# Swapping side chains on a nanobody against a Parvimonas acetyltransferase

The target is [ribosomal protein bS18]-alanine N-acetyltransferase from Parvimonas, possibly one domain of it.

Target sequence: MILYRYAENKDVFDILSLDNENFSNNFKEAFYLEYIKNQRVIVAEKEENVIGYVIFNQILDEAEIYKIVVLKELRKKQIAFKIIEFLLNELKKNNVKKIFLEVRKNNIPAINLYKKCGFINIREIVDYYNNPKENGIMMLKEVV

Starting nanobody: EVQLVESGGGLVQAGGSLRLSCVASGITVSKSKLAWYRQPPGNERDWVATIGLVFTNYADSVKGRFTVSRDNAKNTLYLQMNSLEPEDTATYYCWDLINGIWGQGTLVTVSS

Predicted starting complex, target first:
């Protein structure tokens, strides 16, 4: 059984562990703790372990998704989709009207997932990502 | 390689102003998500502000006093700090949300 909930401080080390790009240090931990404090992180929990998360921000009626991460072994099980569904429901409750994200241009599985969630491509951003250098695609969902 | 270099810190009287700079290389500031953090002496690093592609947001403690802006020609992020208080004393860091890179920091001391 997978539980979807707002993150708590106890989740921070699992979140850092899931972020395969991170070398843990106080600077990155402090960022996650601040967003957890402000209810800007949602986790997927299985058997008391964090198996995925989303980090986002909201200002007034607009939101921006920063990152979605799912444990590598579990990526084919629609966990990312369910994390996004939980987030979208919460943002709707908070009167969010527009939700933005960016994704690597060549990350076709993620783009298809976001389109399934109602996001559309709105802009291409040249050389947005590094290592490797790659264009980004900005996507938008309007909440009705 | 992405590098961020902060400058502009110093000693200032309460009520005064400072502008911090974060000069970037290896990224284009106008197309980046960047943040300012600060670490008060003996305390944890606190979020100050984030400037993204769509909107800018501020911590409640600095809202109305601090402003983040970009200078695209100089590839630089600014933090304009007005109405400074002793509680704003900290080492200020810029951070690249996309690539996970921190600057080395610049010290701001606000005297009574």
């Amino acid at each position: 059984m997978i539980l979807y909930r707002y993150a708590e401080n106890k989740d921070v080390f699992d979140i850092l562990s899931l972020d395969n790009e991170n070398f843990s240090n106080n600077f990155k931990e402090a960022f996650y703790l601040e967003y957890i404090k402000n209810q800007r992180v949602i986790v997927a929990e299985k058997e008391e372990n964090v198996i995925g998360y989303v980090i986002f921000n909201q200002i007034l009626d607009e939101a921006e998704i920063y990152k979605i991460v799912v444990l590598k072994e579990l990526r084919k099980k629609q966990i990312a989709f369910k994390i996004i569904e939980f987030l979208l429901n919460e943002l709707k409750k908070n009167n969010v009207k527009k939700i933005f994200l960016e994704v690597r241009k060549n990350n076709i599985p993620a783009i298809n997932l976001y389109k399934k969630c109602g996001f559309i491509n709105i802009r291409e951003i040249v050389d947005y990502y590094n290592n490797p250098k790659e264009n980004g695609i900005m996507m938008l969902k309007e909440v009705v | 390689e992405v590098q961020l270099v902060e400058s502009g810190g110093g000693l200032v009287q309460a009520g005064g102003s400072l502008r911090l700079s974060c000069v970037a290389s290896g990224i284009t500031v106008s197309k980046s998500k960047l943040a300012w953090y600060r670490q008060p002496p003996g305390n944890e690093r606190d979020w100050v502000a984030t400037i993204g592609l769509v909107f800018t947001n501020y911590a409640d403690s600095v809202k109305g006093r601090f402003t983040v802006s970009r200078d695209n020609a100089k590839n630089t992020l600014y933090l304009q700090m007005n109405s400074l208080e002793p509680e704003d004393t900290a080492t200020y860091y810029c951070w690249d949300l996309i690539n996970g890179i921190w600057g080395q920091g610049t010290l701001v001391t606000v005297s009574s």

The site includes the target's strands around acidic E64 and E102, an aromatic patch at F27 and F31, and a loop carrying Y128 and Y129. The nanobody's CDR1 and CDR2 loops meet the strands, its framework covers the aromatic patch, and CDR3 reaches all three regions. Numbering is sequential along each chain, not an antibody scheme.

All structures and binding effects here are computed predictions, not measurements.

## L53K/W95K

Problem: How does L53K/W95K compare with the starting design?

Solution: It is predicted to perform far worse. Originally, binder L53 rests against target E102, Y128 and M138, and binder W95 against target F31. The mutant cannot be placed reliably. Putting charges on largely hydrophobic surfaces is a plausible cause, though neither swap is isolated.

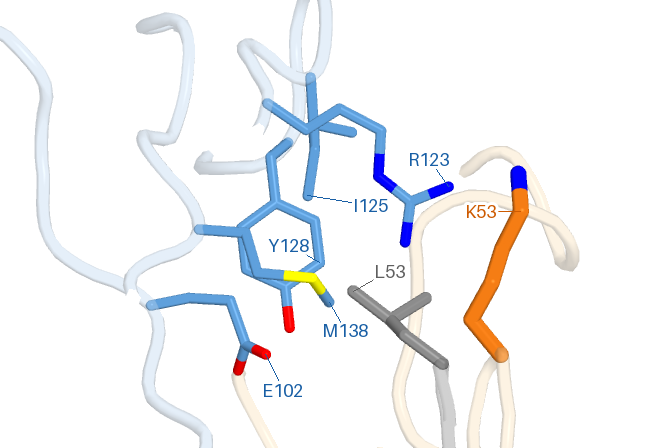
L53K overlaid on the earlier pose, with the old side chain gray, the new one orange, and target residues including E102, Y128 and M138 blue. Only one of the repeated predictions is pictured each time, with dashes for its possible hydrogen bonds; the text counts only contacts that most of the models share.

## G26N/K33L

Problem: Is G26N/K33L an upgrade?

Solution: No, it is a predicted downgrade. Binder G26 only grazes target N130, while binder K33 forms salt bridges with target E64 and E102. The mutant's pose is uncertain, but leucine cannot supply that charge pairing.

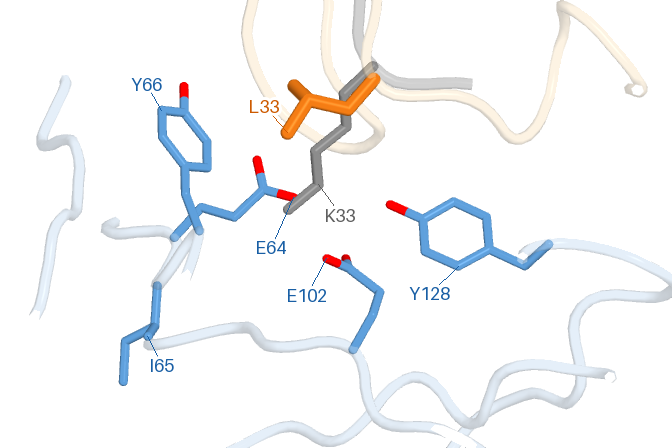
K33L beside target E64, Y66 and E102.

## F55L/L97M

Problem: Does F55L/L97M strengthen the binder's hold?

Solution: Yes, predicted binding improves. Binder L55 keeps phenylalanine's contacts with target I59 and E62 through E64, and adds target N57 and Q58. Binder L55 and L53 both gain backbone hydrogen bonds to target E64. Binder M97 retains target Y66 and also reaches F27 and F31.

The smaller leucine may let CDR2 settle against the strand while flexible methionine fits among the rings. Both swaps carry forward into the best design so far.

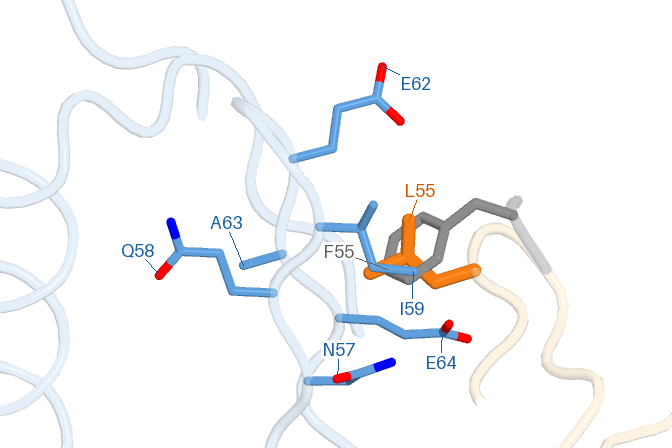
F55L along target N57 to I59 and E62 to E64.

## L53V/N57G

Problem: Does L53V/N57G make a stronger or weaker binder than the best design so far?

Solution: Weaker, by prediction. Binder V53 keeps target Y128 and touches M138, but loses E102 and the backbone bond to E64. Binder N57 lies against the target's own N57, which glycine hardly reaches. Either shortened residue could be responsible.

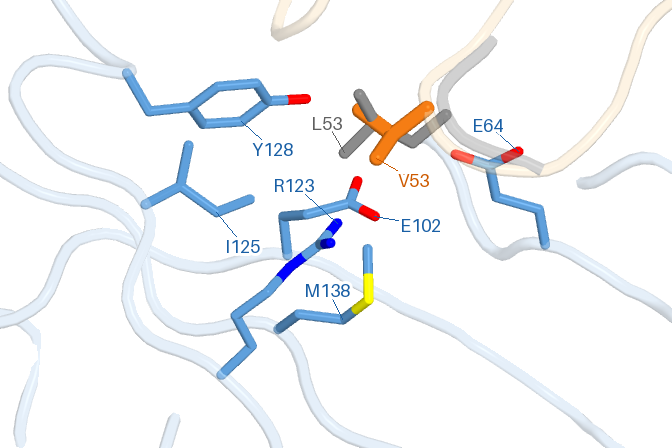
L53V among target E64, E102, Y128 and M138.

## I98L/G100N

Problem: Is there any binding penalty from I98L/G100N?

Solution: Yes, a penalty is predicted. Binder residue 98 contacts target Y128 and Y129 either way, and binder N100 meets target N25 more fully than glycine does. Between them, however, binder N99 loses its hydrogen bond to the backbone of target N130, which may outweigh the added contact.

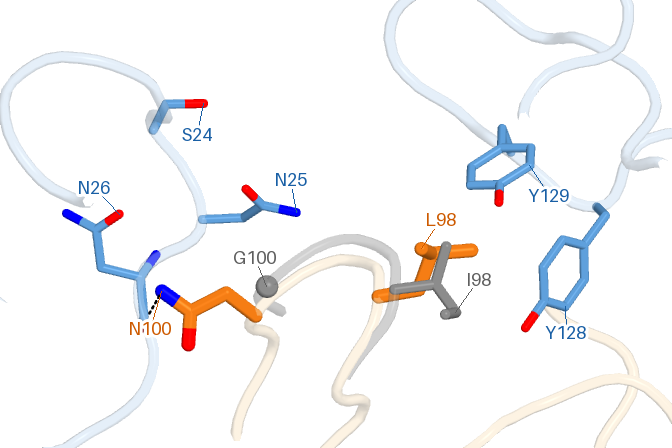
I98L/G100N near target N25, Y128 and Y129.

## L53S

Problem: Is L53S beneficial, detrimental or neutral?

Solution: Detrimental, in the model. Serine keeps the backbone bond to target E64 and hydrogen-bonds to E102, but gives up leucine's packing against Y128. Elsewhere, binder V54 gains a backbone bond, while binder Y37 and W95 lose contacts. New polar bonds apparently do not replace leucine's nonpolar bulk.

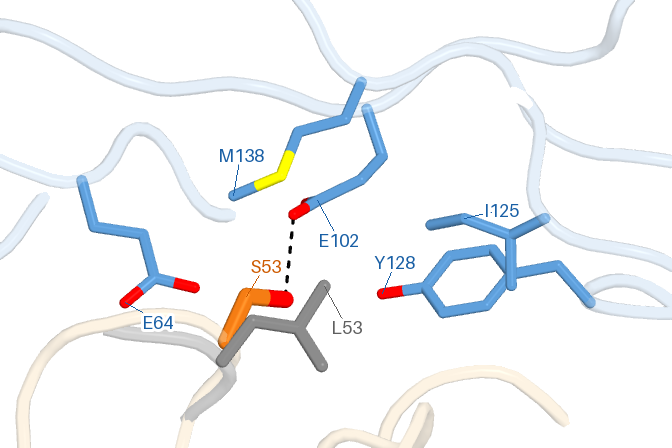
L53S with target E64, E102 and Y128.

## K33N

Problem: How does K33N compare with the best design so far?

Solution: It probably underperforms. Asparagine hydrogen-bonds to target Y128 but loses lysine's salt bridges to E64 and E102 and its contact with Y66. A short, neutral side chain likely leaves those acids without a countercharge.

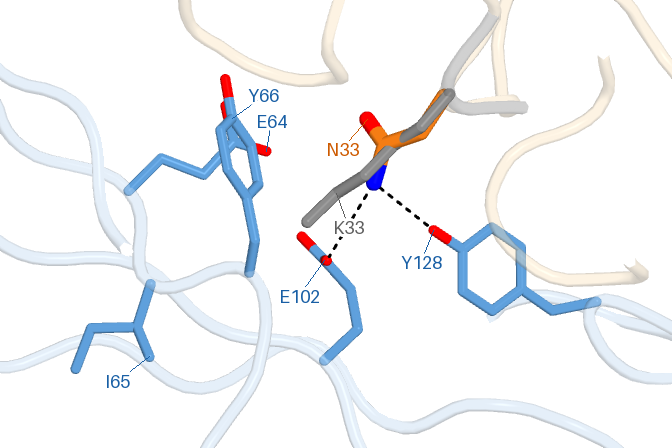
K33N amid target E64, Y66, E102 and Y128.

## V54F/N99L

Problem: Would V54F/N99L be an upgrade for binding?

Solution: No, a large downgrade is predicted. Beforehand, binder V54 touches target F100 and binder N99 hydrogen-bonds to target N130. Leucine's side chain cannot make such bonds, and phenylalanine needs more room, but without a dependable pose the cause stays unsettled.

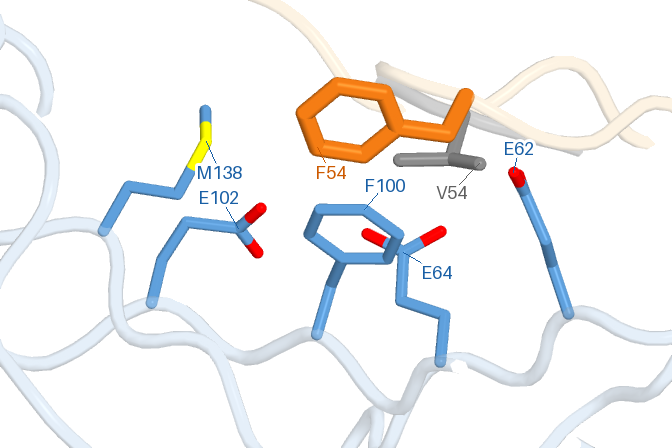
V54F near target E64, F100 and M138.

## L55H/G100T

Problem: Does L55H/G100T tighten the binder's grip?

Solution: No, computed binding weakens. Binder H55 hydrogen-bonds to target E62, but its packing shrinks to I59 and E62. Binder positions 53 and 55 both lose their backbone bonds to target E64. Binder T100, like glycine, merely brushes the target, so a disturbed CDR2 seems the likelier cause.

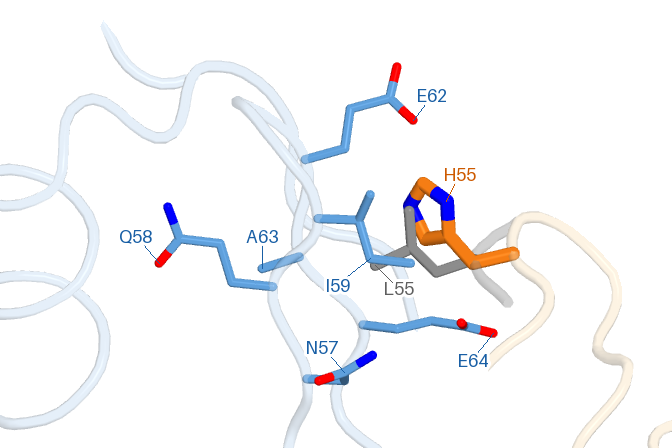
L55H beside target I59, E62 and E64.

## V54F

Problem: Is the binder stronger or weaker with V54F alone?

Solution: It is expected to be weaker. Phenylalanine keeps valine's contact with target F100 and adds M138, so the contacts do not explain the decline. The larger drop with V54F/N99L suggests that N99L carries a cost too.

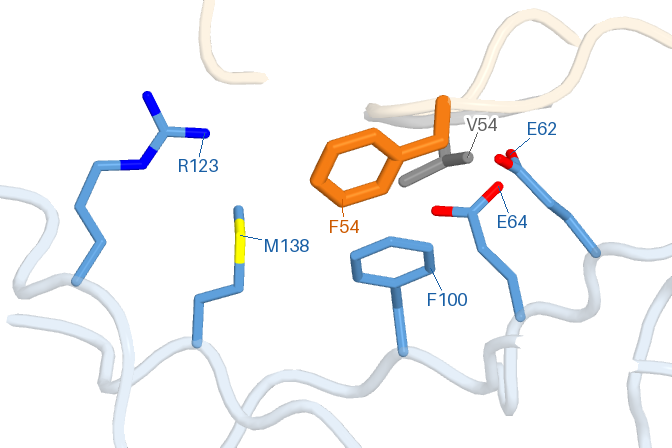
V54F with target F100, R123 and M138.

## L55I/I98E

Problem: Does L55I/I98E carry a binding penalty?

Solution: Yes, according to the prediction. Binder I55 keeps the backbone bond to target E64 but loses E62. Binder E98 scarcely meets target Y128 and Y129, whose rings probably prefer the nonpolar isoleucine. Binder K33 also loses its salt bridge to target E64. The blame cannot be divided between the swaps.

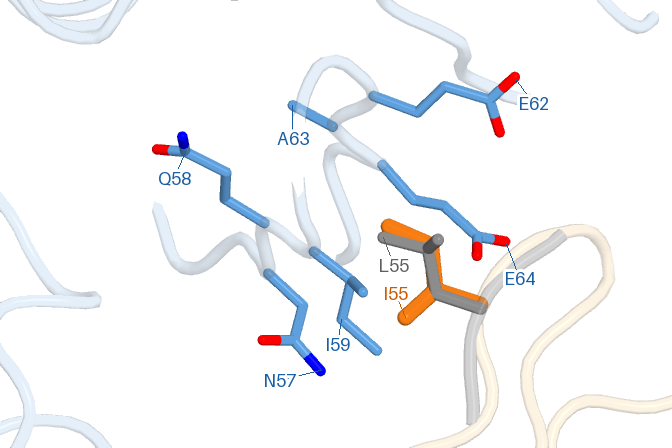
L55I alongside target I59, E62 and E64.

## K33L

Problem: Which label fits K33L alone: beneficial, detrimental or neutral?

Solution: Detrimental, by a large predicted margin. Leucine preserves contact with target Y66 but loses the salt bridges to E64 and E102. Together with K33N, this points to positive charge as lysine's main contribution. Why G26N/K33L suffers less is unclear.

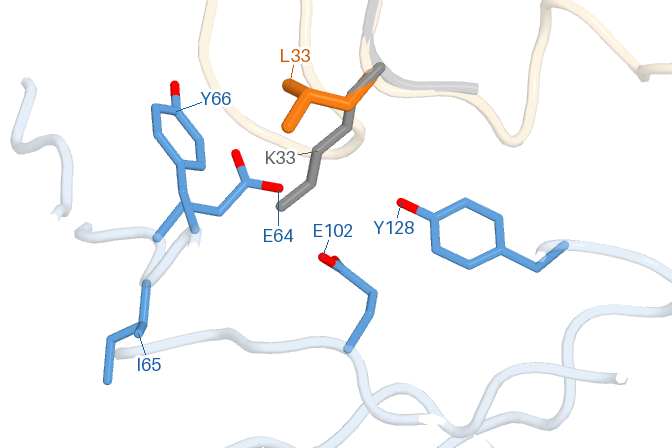
K33L near target E64, Y66 and E102.

## K31D

Problem: How does K31D fare against the best design so far?

Solution: It probably outperforms it. Aspartate keeps lysine's contact with target I125 and adds a salt bridge to R123, so the reversed charge appears to suit this spot. Binder V54 gains a backbone bond to target E64 and binder N57 a hydrogen bond to target Y35, although binder Y37 leaves target F31. K31D carries forward.

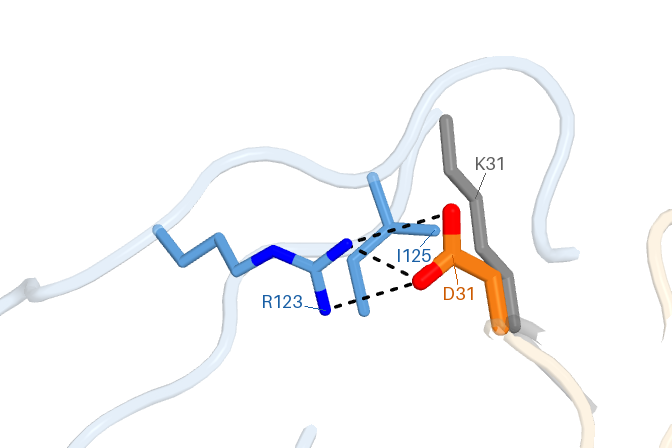
K31D beside target R123 and I125.

## V54P/W95H

Problem: Is V54P/W95H an upgrade on the design that now includes D31?

Solution: Yes, it is a predicted upgrade. Binder P54 stays against target F100 but loses valine's packing and backbone bond with E64. Binder H95 trades tryptophan's packing on target N26 and F27 for a hydrogen bond to N26's backbone.

Proline may stiffen CDR2 in a useful shape, or histidine's bond may help; the contacts alone do not settle it. Both swaps join the best design so far.

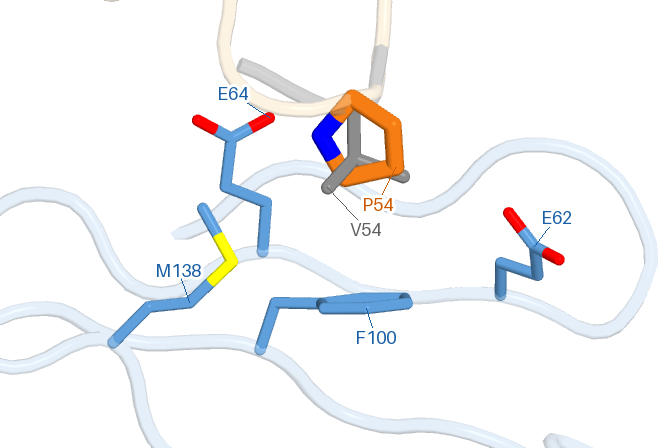
V54P near target E64 and F100.

## G100T

Problem: Does G100T strengthen binding?

Solution: No, predicted binding stays roughly where it was. Glycine skims target N26, and threonine only skims N25 and N26, consistent with a peripheral position. The swap is not kept.

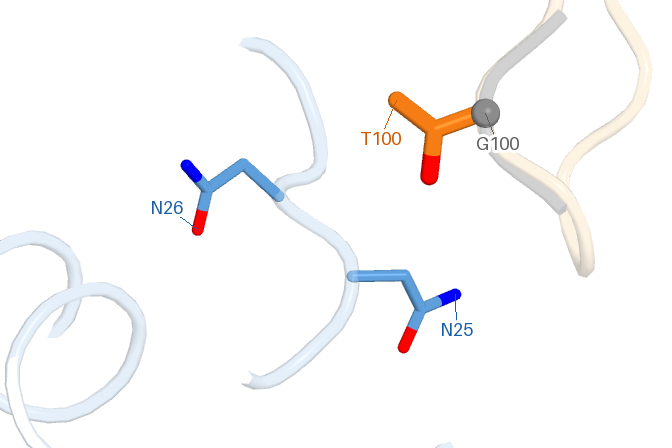
G100T next to target N25 and N26.

## P54V/L55F

Problem: Would P54V/L55F, restoring two starting residues, give a stronger or weaker binder?

Solution: Much weaker, as modelled. Binder residue 54 still touches target F100, but binder F55 loses target Q58, and binder positions 53 and 55 lose their backbone bonds to target E64. Histidine at 55 shows the same backbone loss, suggesting that rings fit poorly here, though neither change is made alone.

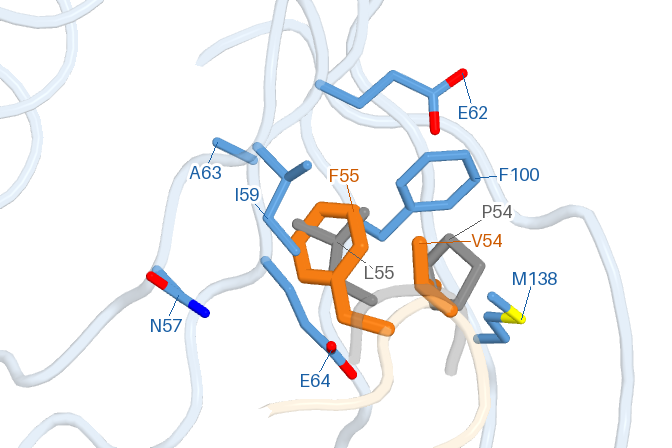
P54V/L55F with target I59, E62, E64 and F100.

## P54T

Problem: Any binding penalty from P54T?

Solution: Yes, the model predicts one. Threonine keeps the contact with target F100 and adds a hydrogen bond to E64, so the contacts offer no explanation. Proline's rigidity may be worth more than that bond.

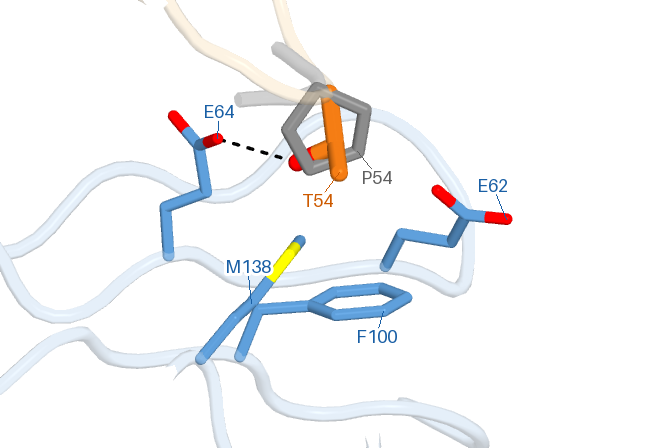
P54T beside target E64 and F100.

## L53P

Problem: Should L53P be called beneficial, detrimental or neutral?

Solution: Strongly detrimental, in the prediction. Proline keeps target M138 but loses Y128 and the backbone bond to E64, while binder L55 slips off target N57 and Q58. Proline lacks a backbone NH and restricts the chain's shape, which probably disrupts CDR2's fit along the strand.

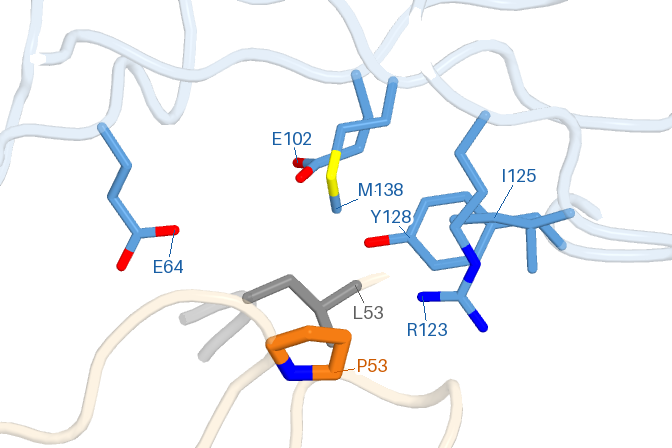
L53P among target E64, Y128 and M138.

## The resulting design

The best design overall carries K31D/V54P/F55L/W95H/L97M and is predicted to bind far better than the start, with a confidently modelled interface.

Final sequence: EVQLVESGGGLVQAGGSLRLSCVASGITVSDSKLAWYRQPPGNERDWVATIGLPLTNYADSVKGRFTVSRDNAKNTLYLQMNSLEPEDTATYYCHDMINGIWGQGTLVTVSS

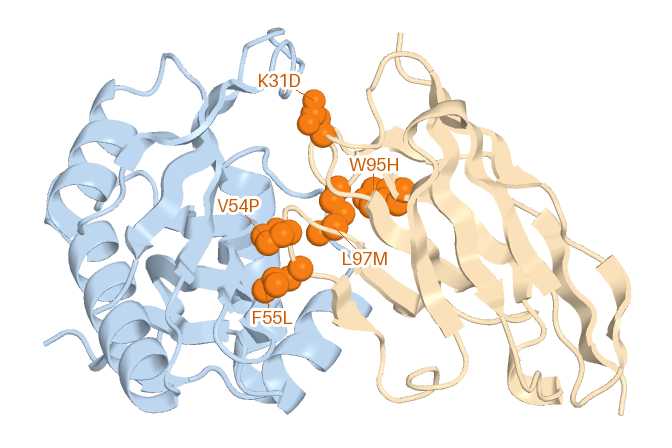
The whole final complex, with the target pale blue, the binder pale orange and the changed side chains as orange spheres.

## What this target wants

The predictions favor matched charges in CDR1: binder K33 for target E64 and E102, and binder D31 for target R123. In the binder's CDR2, they favor leucines at 53 and 55, both making backbone bonds to target E64, with a compact proline between them against target F100.

In CDR3, the favored design places nonpolar M97 against target F27 and F31, and I98 against target Y128 and Y129. The binder's polar H95 and N99 hydrogen-bond to the target backbone at N26 and N130. These choices, like binder L55, rest on paired swaps and are less certain.

On the binder, the predictions argue against neutralizing 33, shrinking 53 or making it polar or proline, and putting aromatic rings at 54 or 55. An added contact is not enough to make a swap worthwhile, especially if it costs the bonds to target E64.